The target was a nuclear transport factor 2 family protein from Variovorax, possibly a single domain of it.

Target sequence: MPENFEARTERAPDADKAAVIAADDARLAAMCGNDLHALGQLLDDGLSYCHSTGAVEDKSQYLDALRSGRVKYVSMQRDIAHLGRWGACAVMQGTVGVTAEVAGQPYRTRAAFTATWVETHGAWRMAAWQATPSTHA

Starting binder, an 81-residue minibinder and the first parent (the best design so far): MVELNDEEMRELKEALRRLLRESKSLDSADRHLVYVMLEPANDAEREARARFPHGGRRHEISPGMLKAMRDFIEEVERRDQ

Computed backbone of the complex, before any changes:
Amino acid sequence: MPENFEARTERAPDADKAAVIAADDARLAAMCGNDLHALGQLLDDGLSYCHSTGAVEDKSQYLDALRSGRVKYVSMQRDIAHLGRWGACAVMQGTVGVTAEVAGQPYRTRAAFTATWVETHGAWRMAAWQATPSTHA
Amino acid sequence: MVELNDEEMRELKEALRRLLRESKSLDSADRHLVYVMLEPANDAEREARARFPHGGRRHEISPGMLKAMRDFIEEVERRDQ
């Protein structure tokens, strides 16, 4: 009876992707739950958050903005089209639908995104975000 | 919903962009709000752009959002005086 000496290492790529997906799920939940402490732990200190307009915010600017409450996330639906990993770096691409309140007004949008995640000290943190408006036609 | 033509939408968005360039009173929260307000906000705006790629587009925006954008511009302009 042969023992399985390969120790099923094929799950390592899936486990790495599952960890990044779980981190992104936690990020979305923190945004919708207004849990800025949890959100801050999921963002790399070198965060570059690039809006679809090309404007870029660093981590402190982004968190200060959310702390103000002028933009409040109500719900988010994220679909992943691609997730690749290179060492301690992962790149996620997909689409996100956002329902929010902006300056107290209902707001809904949909965007294509690329997010870069890095692993430091055993945890995945988002280091870059870039969104582009989603097009239909 | 309120419809704006291309010129009206351009003027509204340029007023917001001018705040980013020229205002001395914007903090991080103000800037973030402008970045969000400048994004295409709904499927109707995207469909209008596709339907009328060279102008003559109709841009739908809720009356509340339009007022919020205008009120914010006025508020910042008052702060800067």

Every structure and every binding outcome below was computed; no laboratory affinity measurement supports them, so they stand as predictions.

## D27N

The first variant carried one mutation, D27→N, in a binder loop. The parent's D27 had no steady contact with the target. For the D27N variant, binding to the target probably persisted unchanged, and the parent was kept. N27 made no steady contact either. The swap removed a negative charge, but at a position apparently too remote from the target for that to matter.

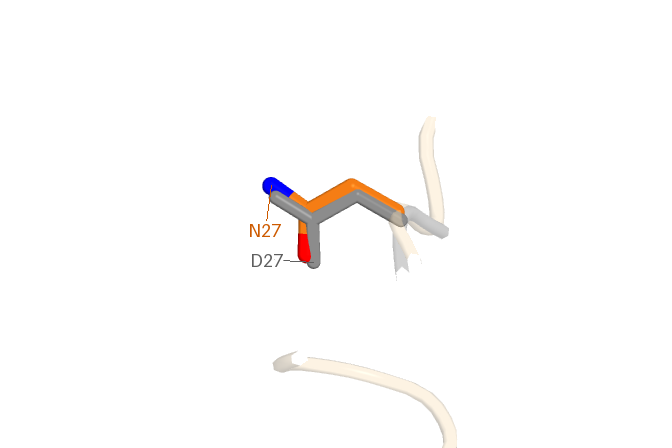
Close-up of D27→N, with the old side chain gray and the new one orange; no target residue (blue in these close-ups) lies near enough to be drawn. In every panel, a dashed line is a polar contact in that particular model; some don't hold up in repeat predictions, and the text doesn't count them.

## A68H

This variant carried A68→H in binder helix 3. The parent's A68 made only slight contact with the target's A103 and Q105. Evaluated A68H: this binder was predicted to bind more weakly than the parent, which stayed in place. H68 packed against A103, and binder D43 gained an H-bond to the target's Y107, but S28 lost its packing on Q61, and H32 and V36 lost theirs on V71 and Y107 respectively. A likely reason is size: the larger side chain may have fitted less comfortably where a small alanine had sat.

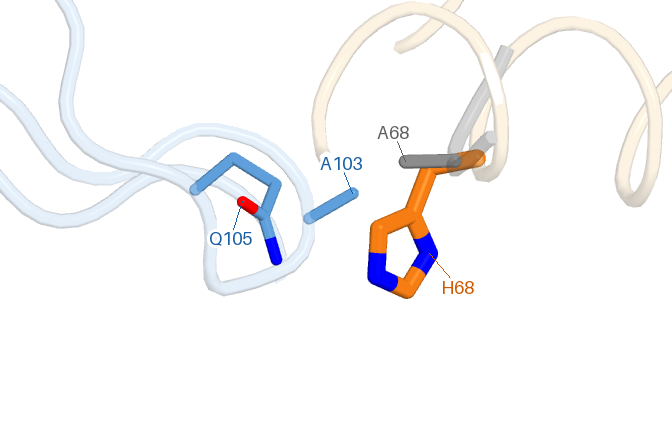
A68→H beside the target's A103 and Q105.

## M37F/A44V

Two mutations in binder helix 2 were combined, M37→F and A44→V. The parent's M37 only grazed the target's A103, and A44 had no steady target contact. My guess is that M37F/A44V strengthened binding, by a large predicted margin, and this variant became the parent. F37 packed on V102 and A103, while V44 still made no steady contact. Binder L33 now packed on R70, and D43 both packed on and H-bonded to Y107, though H32, V36 and M65 each gave up a contact. The broad, nonpolar ring of phenylalanine plausibly suited the nonpolar V102 and A103; the share owed to A44→V was not isolated.

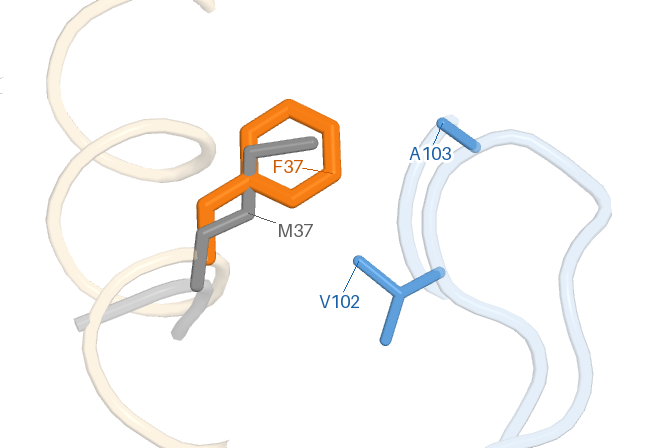
M37→F beside the target's V102 and A103.

## L38G

The next mutation was L38→G in binder helix 2. In the parent, L38 made only a faint contact with the target's T53. As long as L38G was included, the binder was expected to underperform the parent, and by a wide margin; the parent was retained. The variant could not be placed reliably on the target, so its new contacts are unknown. So slight a contact does not account for the size of the loss. Glycine also tends to loosen helices, which may have contributed.

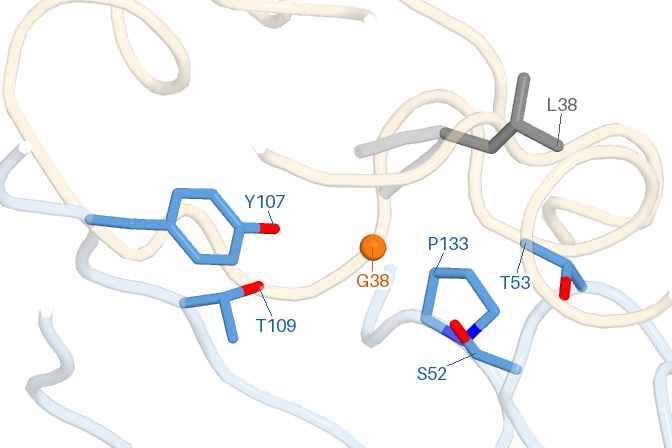
L38→G, with the variant laid onto the parent's pose, near the target's S52, T53, Y107, T109 and P133.

## A29E/L33Y

Two helix 2 mutations were made together, A29→E and L33→Y. In the parent, the backbone of A29 H-bonded to the target's R70, and the L33 side chain packed on the same residue. As a variant of the parent, A29E/L33Y was predicted to be a far weaker binder of the target, and the parent stayed. No dependable placement emerged, so the fate of both contacts is unclear. Glutamate's negative charge might have been expected to suit R70, so charge alone does not explain the result; the added bulk at both positions may have been the difficulty.

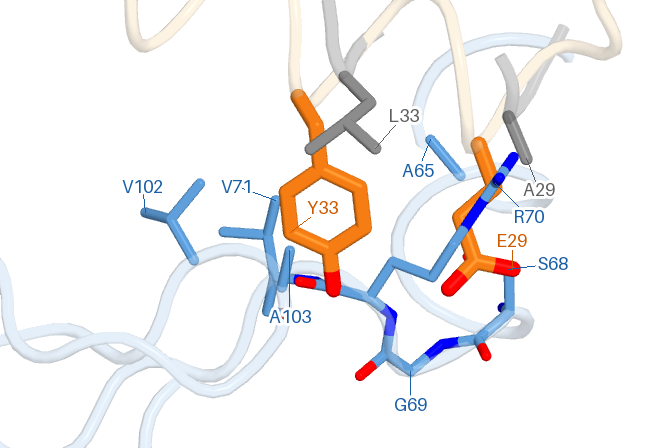
L33→Y and A29→E, with the variant laid onto the parent's pose, near the target's A65, S68, G69, R70, V71, V102 and A103.

## A29Q/F37M

This variant paired A29→Q with F37→M, both in helix 2. The parent's A29 made its backbone H-bond to the target's R70, and F37 packed on V102 and A103. For the A29Q/F37M variant, binding to the target probably deteriorated, and the parent was kept. The Q29 side chain gained an H-bond to the backbone of D64 and packed on D64 and S68, but M37 merely skimmed A103. Binder D43 also lost its contacts with Y107. The polar gains evidently did not offset the losses, among which the thinner nonpolar contact at position 37 is a plausible contributor.

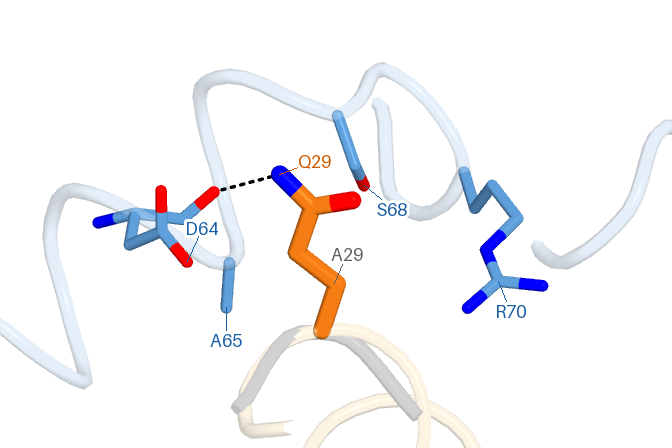
A29→Q near the target's D64, A65, S68 and R70.

## M65I

A single mutation, M65→I, was made in binder helix 3, where the parent's M65 packed on the target's Q105. Evaluated M65I: this binder was predicted to bind much more weakly than the parent, which remained in place. I65 still packed on Q105, so the direct contact does not explain the drop. Elsewhere, L33 lost its packing on R70, and E39 and D43 lost theirs on Y107. Both side chains are nonpolar, so the difference may lie in shape, isoleucine being branched and less flexible than methionine.

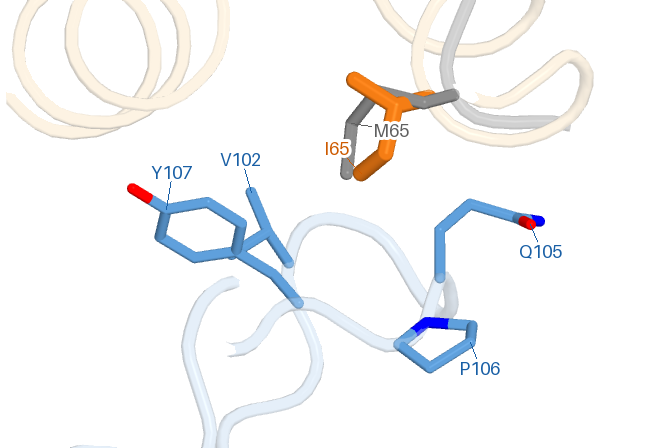
M65→I near the target's V102, Q105, P106 and Y107.

## L38A

Position 38 in helix 2 was mutated again, this time L38→A. The parent's L38 made its faint contact with the target's T53. My guess is that L38A weakened binding, again by a large predicted margin, and the parent was retained. A38 kept the same faint contact, but the binder shifted on the target: F37 no longer packed on A103, nor E39 and P40 on Y107, while A29, H32 and V36 picked up new packing. Leucine's larger nonpolar side chain may have helped hold the binder's own structure in place, a role that target contacts would not reveal.

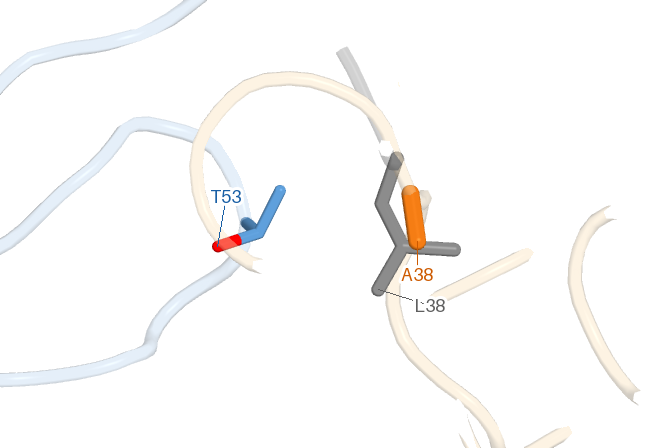
L38→A beside the target's T53.

## D43E/G64S

Here D43→E in helix 2 was combined with G64→S in helix 3. The parent's D43 H-bonded to the target's Y107 and T109 and packed on Y107; G64 lightly touched Q105. As long as D43E/G64S was included, the binder was expected to fall far short of the parent, which stayed. E43 had no steady target contact, whereas S64 H-bonded to and packed on Q105. Glutamate keeps the negative charge but is longer, so length rather than charge may have cost the contacts at 43. The separate effect of G64→S is unknown.

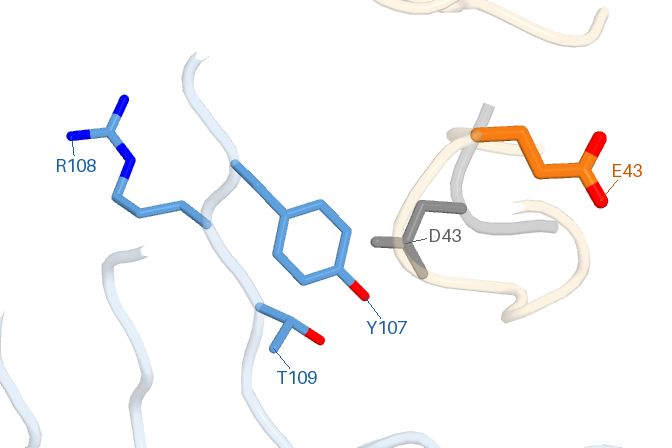
D43→E near the target's Y107, R108 and T109.

## H32K/F72Y

This variant joined H32→K in helix 2 to F72→Y in helix 3. In the parent, H32 H-bonded to the target's E57 and packed on E57, Y62 and A65, while F72 only brushed R70. As a variant of the parent, H32K/F72Y was predicted to be a much weaker binder of the target, and the parent was kept. The pose was too uncertain to assign new contacts. Lysine could in principle pair with the negative E57, but it lacks histidine's aromatic ring, which may have mattered against Y62 and A65.

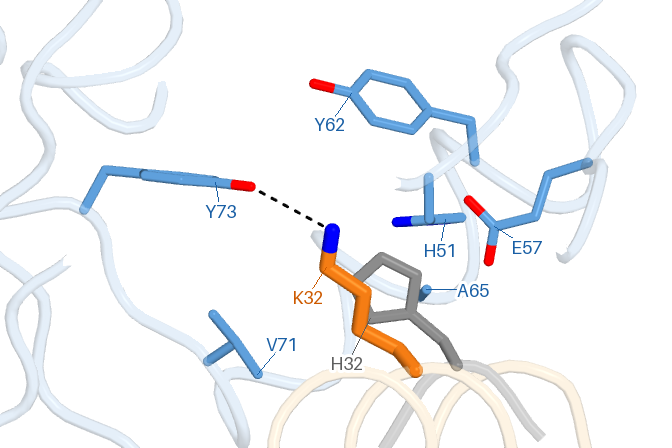
H32→K near the target's H51, E57, Y62, A65, V71 and Y73.

## H32V/G64T

Position 32 changed again, with H32→V in helix 2 accompanied by G64→T in helix 3. The parent's H32 held its H-bond to the target's E57 and its packing on E57, Y62 and A65; G64 had only a slight contact with Q105. For the H32V/G64T variant, binding to the target probably deteriorated severely, and the parent stayed. Again the predicted placement could not be trusted. Valine's nonpolar side chain cannot H-bond to E57, a likely part of the loss, though G64→T may have contributed.

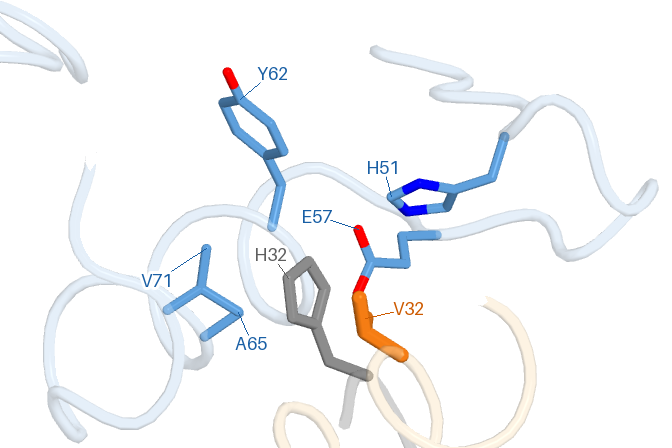
H32→V near the target's H51, E57, Y62, A65 and V71.

## E39M

The mutation E39→M was made alone in helix 2. The parent's E39 packed on the target's Y107. Evaluated E39M: this binder was predicted to bind far more weakly than the parent, which was retained. M39 made only light contact with S52, T53 and Y107. Binder L33 lost its packing on R70 and D43 its H-bond to Y107, while H32, V36 and P40 gained packing. Methionine removed a negative charge from a setting that includes polar target residues, a plausible source of the loss.

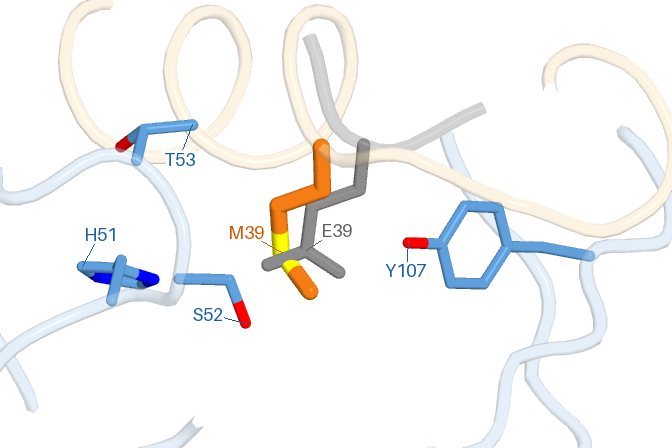
E39→M near the target's H51, S52, T53 and Y107.

## F37W/D43S

Two helix 2 mutations were combined, F37→W and D43→S. The parent's F37 packed on the target's V102 and A103, and its D43 H-bonded to Y107 and T109 and packed on Y107. My guess is that F37W/D43S weakened binding, so the parent was kept. W37 held V102 but not A103. S43 turned to R108, packing on it and H-bonding to its backbone. Tryptophan may have been too large to keep both of phenylalanine's contacts, though the D43→S change could equally have driven the decline.

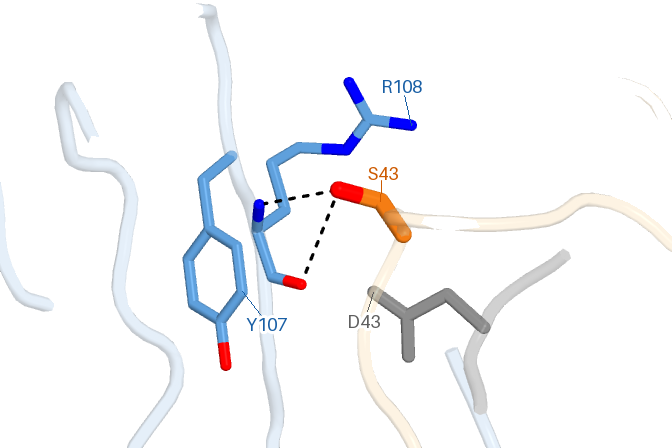
D43→S near the target's Y107 and R108, with the old binder laid onto the new pose.

## P40I

The mutation P40→I was made alone in helix 2, where the parent's P40 packed on the target's Y107. As long as P40I was included, the binder was expected to outbind the parent, and this variant became the new parent. I40 packed on both V102 and Y107, and E39 now H-bonded to the target's H51. Some packing was lost, by L33 on R70 and by E39 and D43 on Y107. Isoleucine's larger nonpolar side chain plausibly accounts for the added contact with V102.

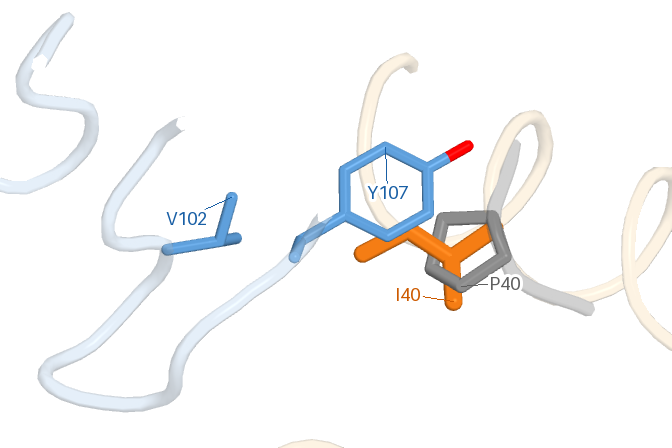
P40→I beside the target's V102 and Y107.

## H32R/E39N

This variant combined H32→R and E39→N in helix 2. In the new parent, H32 H-bonded to the target's E57 and packed on E57, Y62 and A65, and E39 H-bonded to H51. As a variant of the parent, H32R/E39N was predicted to be a weaker binder of the target, and the parent stayed. R32 formed a salt bridge with E57, an H-bond to Y73 and packing on H51, Y62 and A65. N39, however, only lightly touched S52, T53 and Y107, and F37 lost A103. The loss of E39's charge and its H-bond may have outweighed the gains at 32.

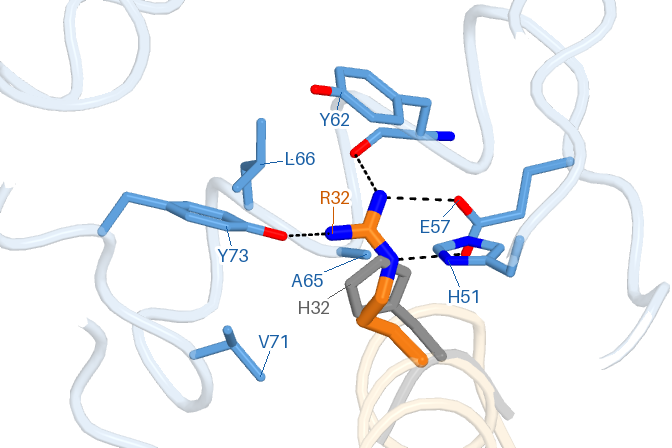
H32→R near the target's H51, E57, Y62, A65, L66, V71 and Y73.

## Y35E/A68F

Y35→E in helix 2 was paired with A68→F in helix 3. The parent's Y35 packed on the target's H51, A55 and E57, and A68 slightly touched A103 and Q105. For the Y35E/A68F variant, binding to the target probably deteriorated, and the parent was kept. E35 still packed on H51 and A55 and H-bonded to T53, but no longer packed on E57. F68 packed on A103, while F37 lost that residue. Placing a negative charge near the target's E57 is a likely drawback, though the two mutations were not separated.

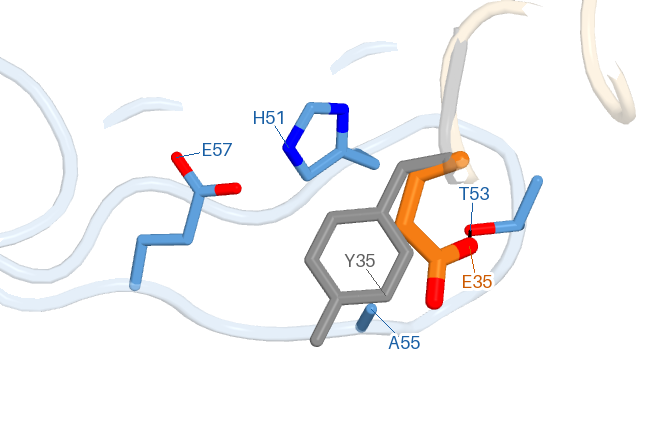
Y35→E near the target's H51, T53, A55 and E57.

## Final design

The P40I variant remained the best design overall. It carried M37→F, A44→V and P40→I, and was predicted to bind far better than the starting design.

Final binder sequence: MVELNDEEMRELKEALRRLLRESKSLDSADRHLVYVFLEIANDVEREARARFPHGGRRHEISPGMLKAMRDFIEEVERRDQ

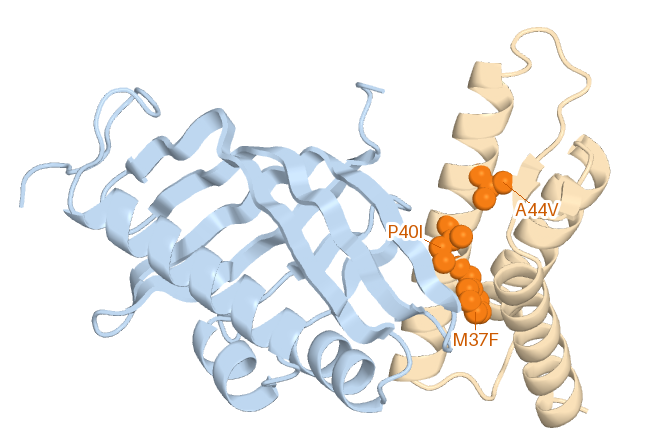
The whole final complex, with the target pale blue, the binder pale orange and the side chains that differ from the start shown as orange spheres.

## What this target wants from a binder

The predictions favor a binder whose helix 2 carries most of the interface. Positions 37 and 40 face the target's V102, with A103 and Y107 alongside, and call for substantial nonpolar side chains. Isoleucine at 40 was supported on its own; phenylalanine at 37 looked best, but was only ever tested alongside other mutations.

Around the target's E57, position 32 favors histidine, which combines an H-bond with packing on Y62 and A65. Lysine, valine and arginine all came with losses, each in a paired variant. Tyrosine at 35 seems preferable to glutamate, with the same caveat.

Near Y107 and H51, acidic side chains are favored. Glutamate at 39 was clearly preferred to methionine, and probably to asparagine. At 43 the shorter aspartate, which H-bonds to Y107 and T109, appears better than glutamate or serine, though neither was tested alone.

Weak target contact does not make a position free to change. Leucine at 38 and methionine at 65 are best left alone, since each single replacement tried was predicted to be costly. Bulk at 68 is best avoided: histidine alone weakened predicted binding, and phenylalanine did no better in combination. Position 27, by contrast, appears tolerant, at least of asparagine.